# Substitutions in a nanobody against a putative dynein-associated protein

The target is a putative dynein-associated protein from Trypanosomatidae.

Target sequence: MNKANPSAAEREAHLQNVEDTLNRIAHHEGVLGYFIMEPQKGKLLSFAGFRGSSREAHRYADTLKGFIDLTTSTVRTIDWKDEMTFLRISCDAVDILVAPDANKEYTMVVVQTVKGRCA

Starting nanobody, numbered sequentially rather than by an antibody scheme: EVQLLESGGGEVQPGGSLRLSCAASGFSLRYSANSWYRQAPGKQREWVSTISRLGATNYAESVKGRFTISRDNAKNTLYLQMSSLRAEDTAVYYCAAEELGSSADDSELYWGQGTLVTVKP

Backbone model:
Amino acid sequence: MNKANPSAAEREAHLQNVEDTLNRIAHHEGVLGYFIMEPQKGKLLSFAGFRGSSREAHRYADTLKGFIDLTTSTVRTIDWKDEMTFLRISCDAVDILVAPDANKEYTMVVVQTVKGRCA
Amino acid sequence: EVQLLESGGGEVQPGGSLRLSCAASGFSLRYSANSWYRQAPGKQREWVSTISRLGATNYAESVKGRFTISRDNAKNTLYLQMSSLRAEDTAVYYCAAEELGSSADDSELYWGQGTLVTVKP
């Protein structure tokens, strides 16, 4: 019996589960928003928060894509068997939290203020 | 032709409730992020709530716990259930729908004409 590729409906259901989890996080104090992007081109698949602004979400996604690719490449250059699983960028005003999906089909990004930080 | 038609606005006493509807035609809400915005006289339009393409909901802090956004994909209609209304909720409420493009400049954003909500003092 051959393994079948996941159907479009199965992939959409997985994406839905990812977004449900992120949306619970987004209701926490200090979270500005989140988005889900595809890793190859950084295309936004969904977003929430940012006061409803897709422009803000796109700005983060477009800017971060190259850096995320570089961190992934860097980890594999150090050890070809390893993978980047979580990245936190801490800034004066915000934290940017980046988590690739376990299946490497999606990248989840959460942006939170310093108030959402444990500081 | 894409149209978003809001309805359900009106006058209400403080503490009252209203349900706004936004019927979409020429466009399927199922594949878009859908939002409510409002604009009080002399003020800038402000974001109220969004339901994502996949159904995740978010609210402005000023309306959390009082307003509920929902979407009926079969009726192609977006809703805003408003409760515990206050004088400061008085505004024209606008429905918006957005299909995400490859970039912000490629996204298609559609607006309704607005429906007035008045909360009497």
């Amino acid at each position: 019996m051959n393994k079948a590729n996941p159907s479009a409906a199965e992939r959409e259901a997985h994406l839905q589960n990812v977004e449900d989890t992120l949306n619970r996080i987004a209701h926490h104090e200090g979270v500005l928003g989140y988005f889900i992007m595809e890793p190859q081109k950084g295309k936004l698949l969904s977003f929430a928060g940012f006061r409803g602004s897709s422009r803000e979400a796109h700005r983060y996604a477009d800017t971060l894509k190259g850096f995320i690719d570089l961190t992934t490449s860097t980890v594999r250059t150090i050890d070809w068997k390893d993978e980047m699983t979580f990245l936190r960028i801490s800034c004066d005003a915000v934290d940017i939290l980046v988590a690739p999906d376990a299946n490497k089909e999606y990248t989840m990004v959460v942006v939170q203020t310093v108030k959402g930080r444990c500081a | 032709e894409v149209q978003l038609l809001e309805s359900g606005g009106g006058e209400v006493q403080p503490g009252g409730s209203l349900r706004l509807s936004c019927a979409a035609s020429g466009f399927s809400l199922r594949y878009s992020a859908n939002s409510w915005y409002r604009q009080a006289p002399g003020k800038q339009r402000e974001w109220v709530s969004t339901i994502s393409r996949l159904g995740a909901t978010n609210y402005a802090e000023s309306v959390k716990g009082r307003f509920t956004i929902s979407r009926d994909n079969a009726k192609n209609t977006l809703y805003l259930q408003m409760s515990s209304l206050r004088a400061e909720d008085t505004a024209v409420y606008y429905c918006a729908a957005e299909e995400l493009g490859s970039s912000a400049d490629d996204s298609e954003l559609y607006w309704g004409q607005g429906t007035l909500v008045t909360v009497k003092p």

All structures and outcomes here are computed predictions, untested by experiment.

## Trial 1: N to Q at position 58

The binder's N58, in CDR2, only grazes target A48 and G49. Does Q improve predicted binding? No, it's roughly neutral, so the starting design remains the current lead. The longer amide rests against target G49, apparently too small a gain to matter.

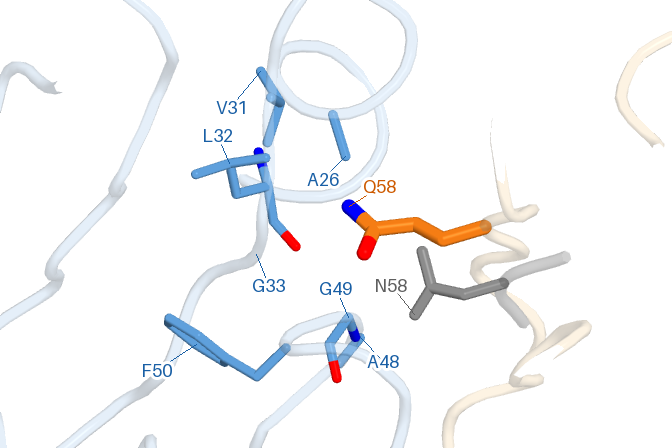
N (gray) to Q (orange) at position 58, with target residues including A48, G49 and F50 in blue. Throughout, dashed lines are the polar contacts of just the one model drawn; only those that persist from model to model count as bonds in the text.

## Trial 2: S to H at position 102

In CDR3, the binder's S102 brushes target H58. What is the call on H: keep, cut or indifferent? Indifferent; predicted binding is flat, and S stays. H102 just reaches target K43, while binder Y37 gains a hydrogen bond to the backbone of target G52, without evident benefit.

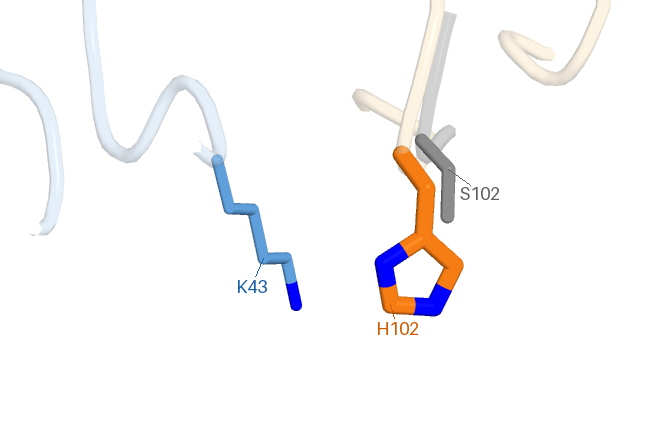
S to H at position 102, beside target K43.

## Trial 3: A to F at position 33 and S to Y at position 102

The binder's A33, in CDR1, has no stable contact, and S102 only skims target H58. Is the doubly aromatic variant predicted to bind worse than the current lead? No, it's better, and both substitutions carry forward. F33 lies against target strand residues S46 and F47, and Y102 against target loop residues K41 and K43. The rings plausibly cover surface that small side chains cannot reach, though neither can be credited alone.

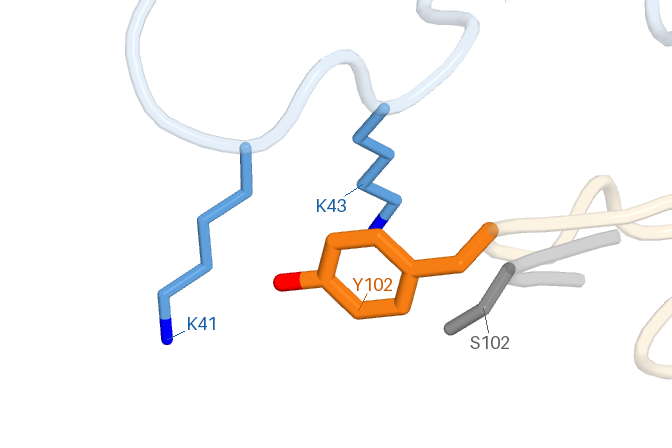
S to Y at position 102, with target K41 and K43.

## Trial 4: S to F at position 32

The binder's S32, also in CDR1, makes no lasting target contact. Does F improve modelled binding? Yes, and it joins the current lead. F32 has no lasting contact either, but binder L100 now meets target S46, and binder G101 forms a backbone-to-backbone hydrogen bond with target L44. The ring may act indirectly, by settling CDR3.

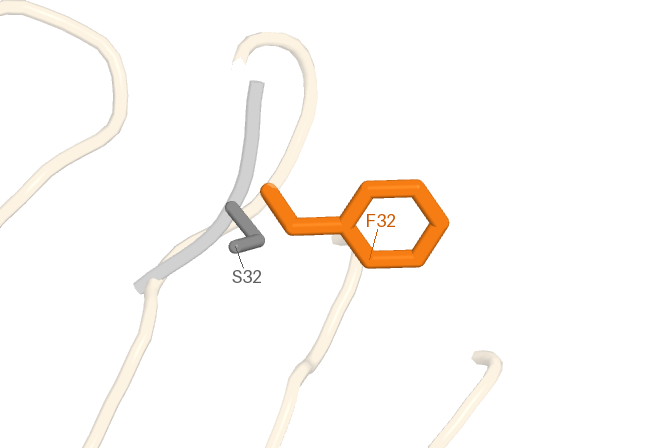
S to F at position 32, with no target residue near enough to show.

## Trial 5: G to W at position 101

The binder's G101, in CDR3, pairs its backbone with that of target L44. Is W one to keep, cut or shrug at? Cut; predicted binding worsens sharply. W101 leans on target K43 and makes a backbone hydrogen bond to target H58. Other contacts appear, including a salt bridge from binder E99 to target K43, but the L44 bond goes, as does the packing of binder L100 on target S46 and binder Y102 on target K41. The bulky ring probably displaces the loop.

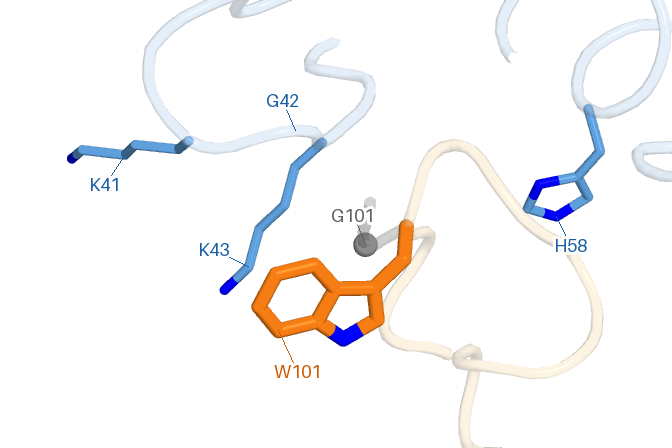
G to W at position 101, with target K41, G42, K43 and H58.

## Trial 6: S to T at position 52 and L to V at position 100

The binder's S52, in CDR2, hydrogen-bonds to target E19, while L100, in CDR3, nestles against target L44, S46 and F47. Is this variant expected to bind worse than the current lead? Yes, far worse, so it is dropped. It has no reliable placement on the target. Both new side chains branch near the backbone and may fit poorly, but either could be responsible.

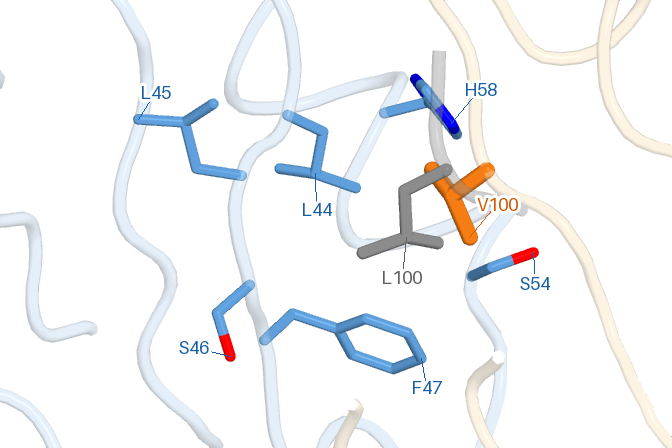
L to V at position 100, with target L44 through F47, S54 and H58.

## Trial 7: F to W at position 33

The binder's F33 sits against target S46 and F47. Does W improve predicted binding? No, it makes it much worse, and F stays. W33 adds contact with target L45 and a hydrogen bond to the backbone of target F47. However, binder L100 loses target S46, and binder N58 and G101 lose hydrogen bonds to target N23 and L44, respectively. The larger ring seems to gain its contacts at its neighbours' expense.

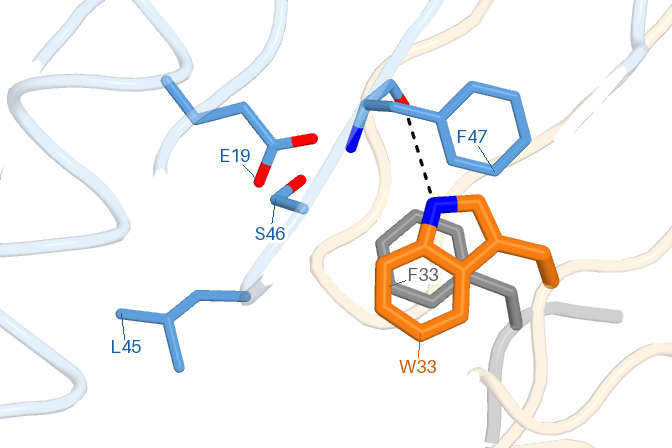
F to W at position 33, with target E19, L45, S46 and F47.

## Trial 8: F to I at position 33 and R to Y at position 53

The binder's F33 covers target S46 and F47, and R53, in CDR2, forms a salt bridge with target E12. Keep, cut or indifferent? Cut; computed binding falls steeply. No dependable bound arrangement emerges. Losing the flat ring, the charge pair or both could explain this.

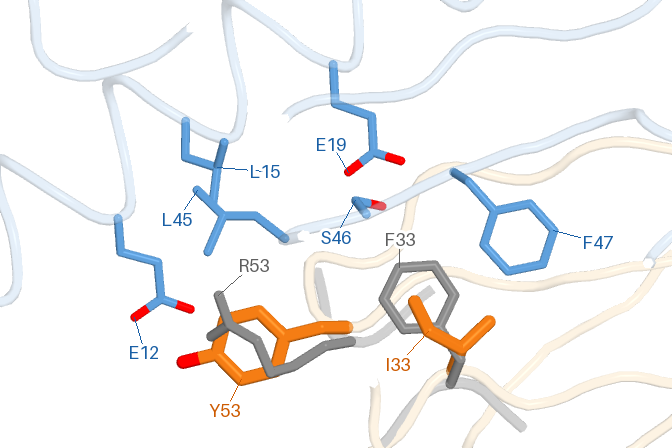
F to I at position 33 and R to Y at position 53, with target residues including E12, S46 and F47.

## Trial 9: Y to N at position 102

The binder's Y102 lies along target K41 and K43. Is the N variant predicted to bind worse than the current lead? Probably, so Y stays. N102 only grazes target K43 and H58. Binder A56 gains contact with target N23, but binder L100 loses target S46 and binder G101 loses its bond to target L44. A ring against the lysines' hydrocarbon stems may help hold CDR3 in place.

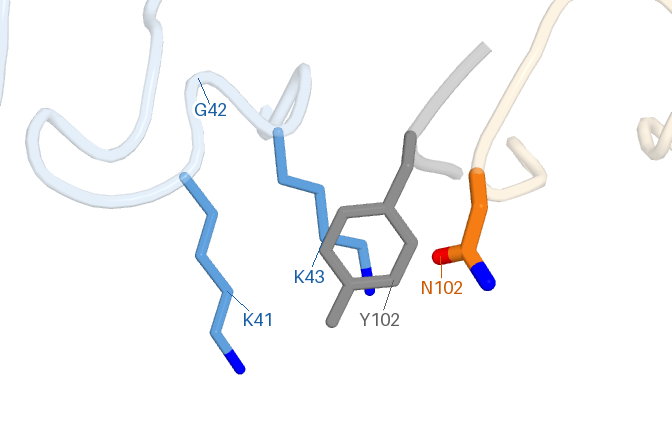
Y to N at position 102, with target K41, G42 and K43.

## Trial 10: L to Y at position 100

The binder's L100 fits against target L44, S46 and F47. Does Y improve modelled binding? No, it makes it far worse, and L remains. The variant cannot be placed with confidence, so there are no new contacts to interpret. The site may lack room for a longer, rigid side chain with a polar tip.

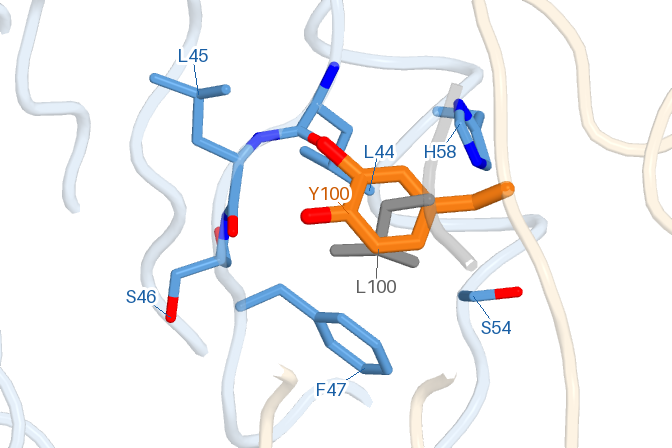
L to Y at position 100, with target L44 through F47, S54 and H58.

## Trial 11: F to W at position 33 and Y to D at position 102

The binder's F33 contacts target S46 and F47, and Y102 contacts target K41 and K43. What is the call on this pair? Cut; predicted binding worsens. W33 again reaches target L45 and bonds to the F47 backbone, while D102 merely brushes target K43, H58 and D62, forming no salt bridge. Binder T57 and N58 lose hydrogen bonds to target N23, and binder L100 loses target S46. The contacts do not clearly explain why the drop is smaller than with W33 alone.

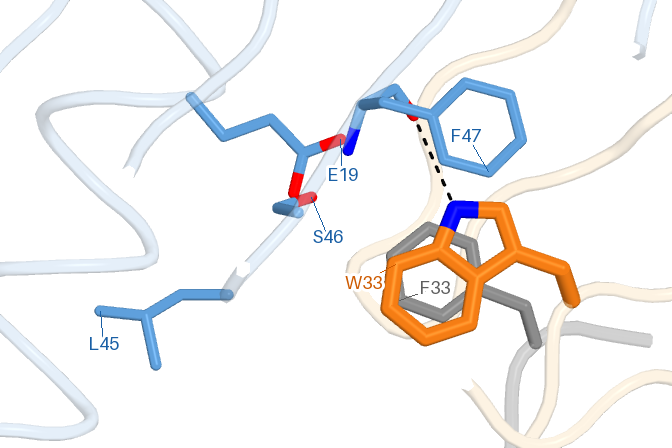
F to W at position 33, beside target E19, L45, S46 and F47.

## Trial 12: G to S at position 101

The binder's G101 holds target L44 through a backbone hydrogen bond. Is the S variant expected to bind worse than the current lead? No, they're comparable, and G stays. S101 preserves the same bond. Taken with the tryptophan result, this suggests that a side chain is tolerated if it leaves the backbone pairing intact.

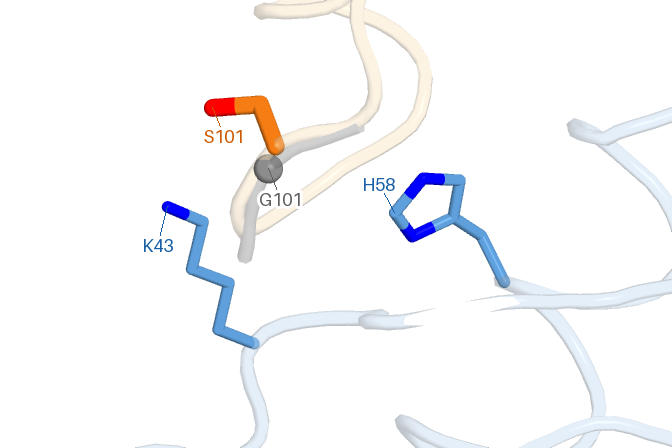
G to S at position 101, with target K43 and H58.

## Trial 13: R to N at position 53 and N to Q at position 58

The binder's R53 pairs with target E12, and in the current lead N58 hydrogen-bonds to target N23. Do these substitutions improve predicted binding? No, they make it worse, and neither is kept. N53 only skims target L45 and S46. Q58 meets target A48 and bonds to the G49 backbone, while binder T57 loses its bond to target N23. The missing salt bridge is the likelier cause, since Q58 alone is neutral, though that comparison uses the starting design.

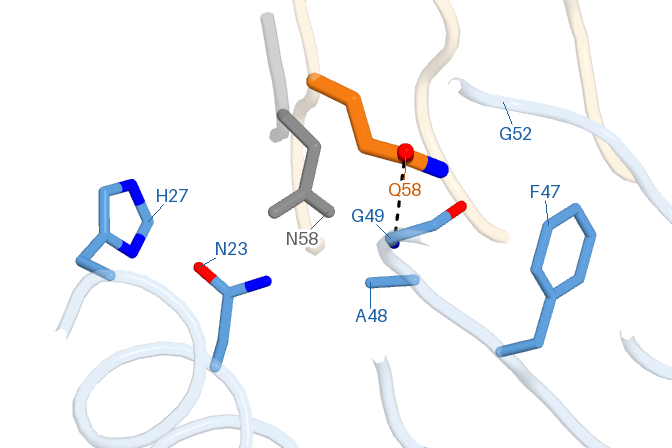
N to Q at position 58, with target residues including N23, A48 and G49.

## Trial 14: L to D at position 54

The binder's L54, in CDR2, rests on target helix residues L15 and Q16, and its backbone hydrogen-bonds to Q16. Keep D, cut it or call it even? Cut; modelled binding is far weaker. The prediction settles on no trustworthy complex. Burying a charge against the target's leucine is probably costly, and nearby target acids such as E19 may repel it.

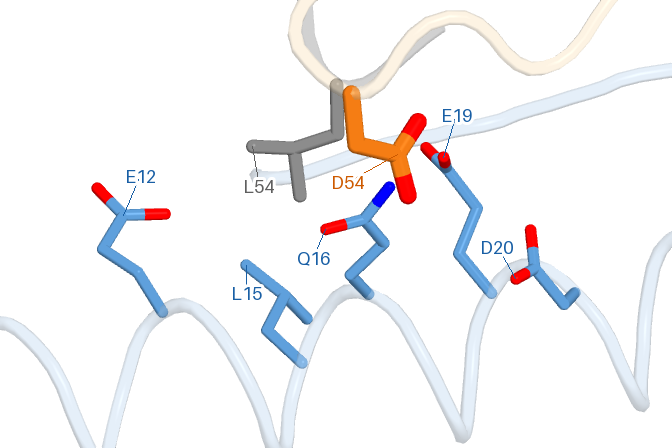
L to D at position 54, overlaid on the earlier design's pose, with target E12, L15, Q16, E19 and D20.

## Trial 15: D to S at position 106 and L to E at position 109

Neither D106 nor L109, both in the binder's CDR3, touches the target consistently. Is this variant predicted to bind worse than the current lead? No, it's better, and both substitutions carry forward. The new residues also lack stable target contacts, so contacts do not explain the gain. Moving a negative charge along the loop might alter its preferred shape.

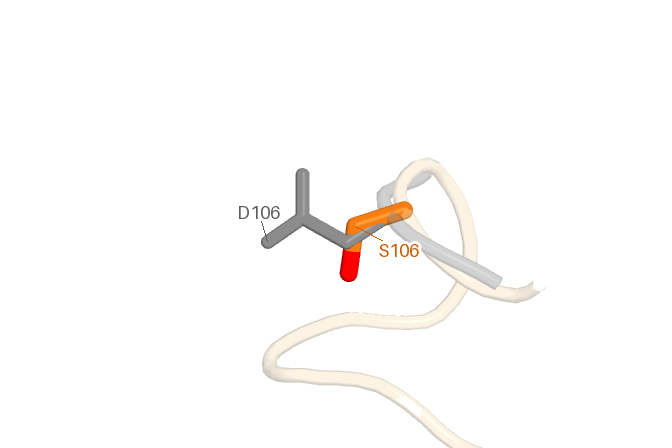
D to S at position 106, with no target residue close enough to appear.

## Trial 16: N to D at position 58

The binder's N58 hydrogen-bonds to target N23. Does D improve computed binding? Yes, and it enters the current lead. D58 instead sits against target A48 and bonds to the G49 backbone, while binder L54 loses contact with target E19. Glutamine can reach the same residues, so the advantage may come from a shorter, charged side chain accepting the hydrogen bond more effectively.

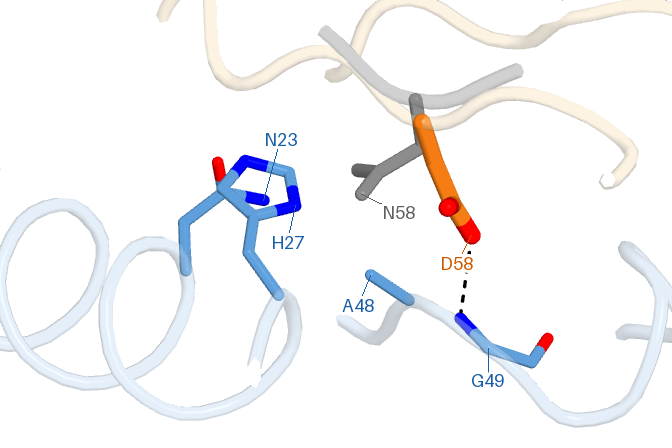
N to D at position 58, with target N23, H27, A48 and G49.

## Trial 17: L to K at position 54 and Y to N at position 102

The binder's L54 lies on target L15 and Q16, and Y102 on target K41 and K43. Is this pair a keep, a cut or a draw? A cut; predicted binding worsens greatly. No convincing placement is found. N102 alone is probably unfavorable in an earlier design, and a charge at 54 may spoil hydrophobic packing, but their shares cannot be separated.

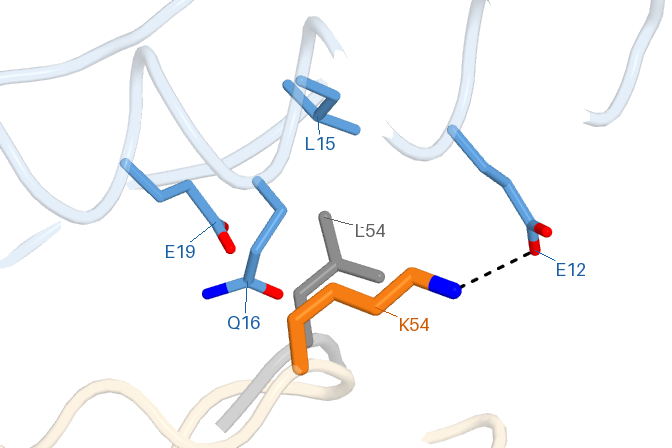
L to K at position 54, with target E12, L15, Q16 and E19.

## Trial 18: F to A at position 33 and Y to S at position 102

These substitutions restore the starting residues where binder F33 meets target S46 and F47, and binder Y102 meets target K41 and K43. Is the variant expected to bind worse than the current lead? Yes, far worse, so both rings stay. A33 and S102 make only glancing contacts. CDR2 picks up new ones, but binder D58 leaves target A48 and binder G101 loses its bond to target L44. Together, the rings appear to keep the wider interface seated.

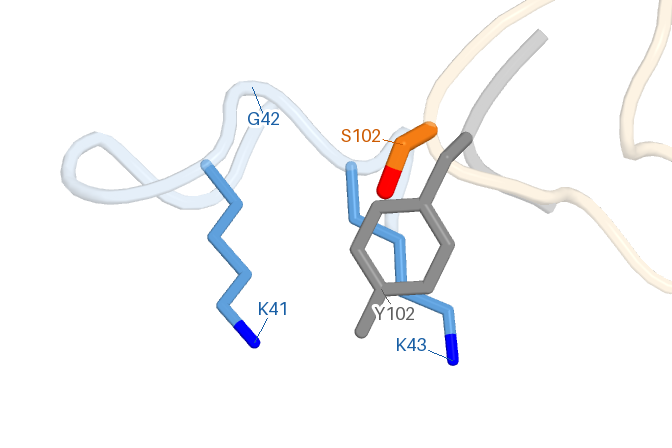
Y to S at position 102, with target K41, G42 and K43.

## The resulting design

The best design comes from trial 16 and is predicted to bind far better than the start, with a confidently modelled interface. Its new residues are F32, F33, D58, Y102, S106 and E109.

Final sequence: EVQLLESGGGEVQPGGSLRLSCAASGFSLRYFFNSWYRQAPGKQREWVSTISRLGATDYAESVKGRFTISRDNAKNTLYLQMSSLRAEDTAVYYCAAEELGYSADSSEEYWGQGTLVTVKP

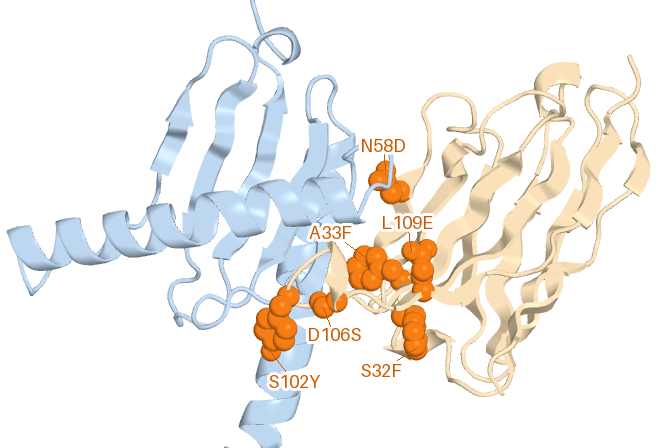
The whole final complex, with the target pale blue, the binder pale orange and the substituted side chains as orange spheres.

## What this target wants from a binder

Along the target's loop and strand from K41 to F47, the predictions favor closely sized side chains: phenylalanine at binder position 33, leucine at 100 and tyrosine at 102. Glycine or serine at 101 preserves the backbone bond to target L44.

In CDR2, they favor hydrophobic L54 against target L15 and Q16, positive R53 opposite target E12, and D58 at the backbone of target G49. Binder S52 supplies a hydrogen bond to target E19. Binder W47, A56, T57, E98 and A104 also contact the target, but no alternatives are tested. Away from direct contact, binder F32 and the pair S106 and E109 are favored for less certain reasons.

The predictions disfavor tryptophan at binder positions 33 and 101, tyrosine at 100, aspartate and perhaps any charge at 54, and shrinking 33 and 102 together. Extra contacts from a larger residue seem to be a poor trade when they displace existing packing and backbone hydrogen bonds.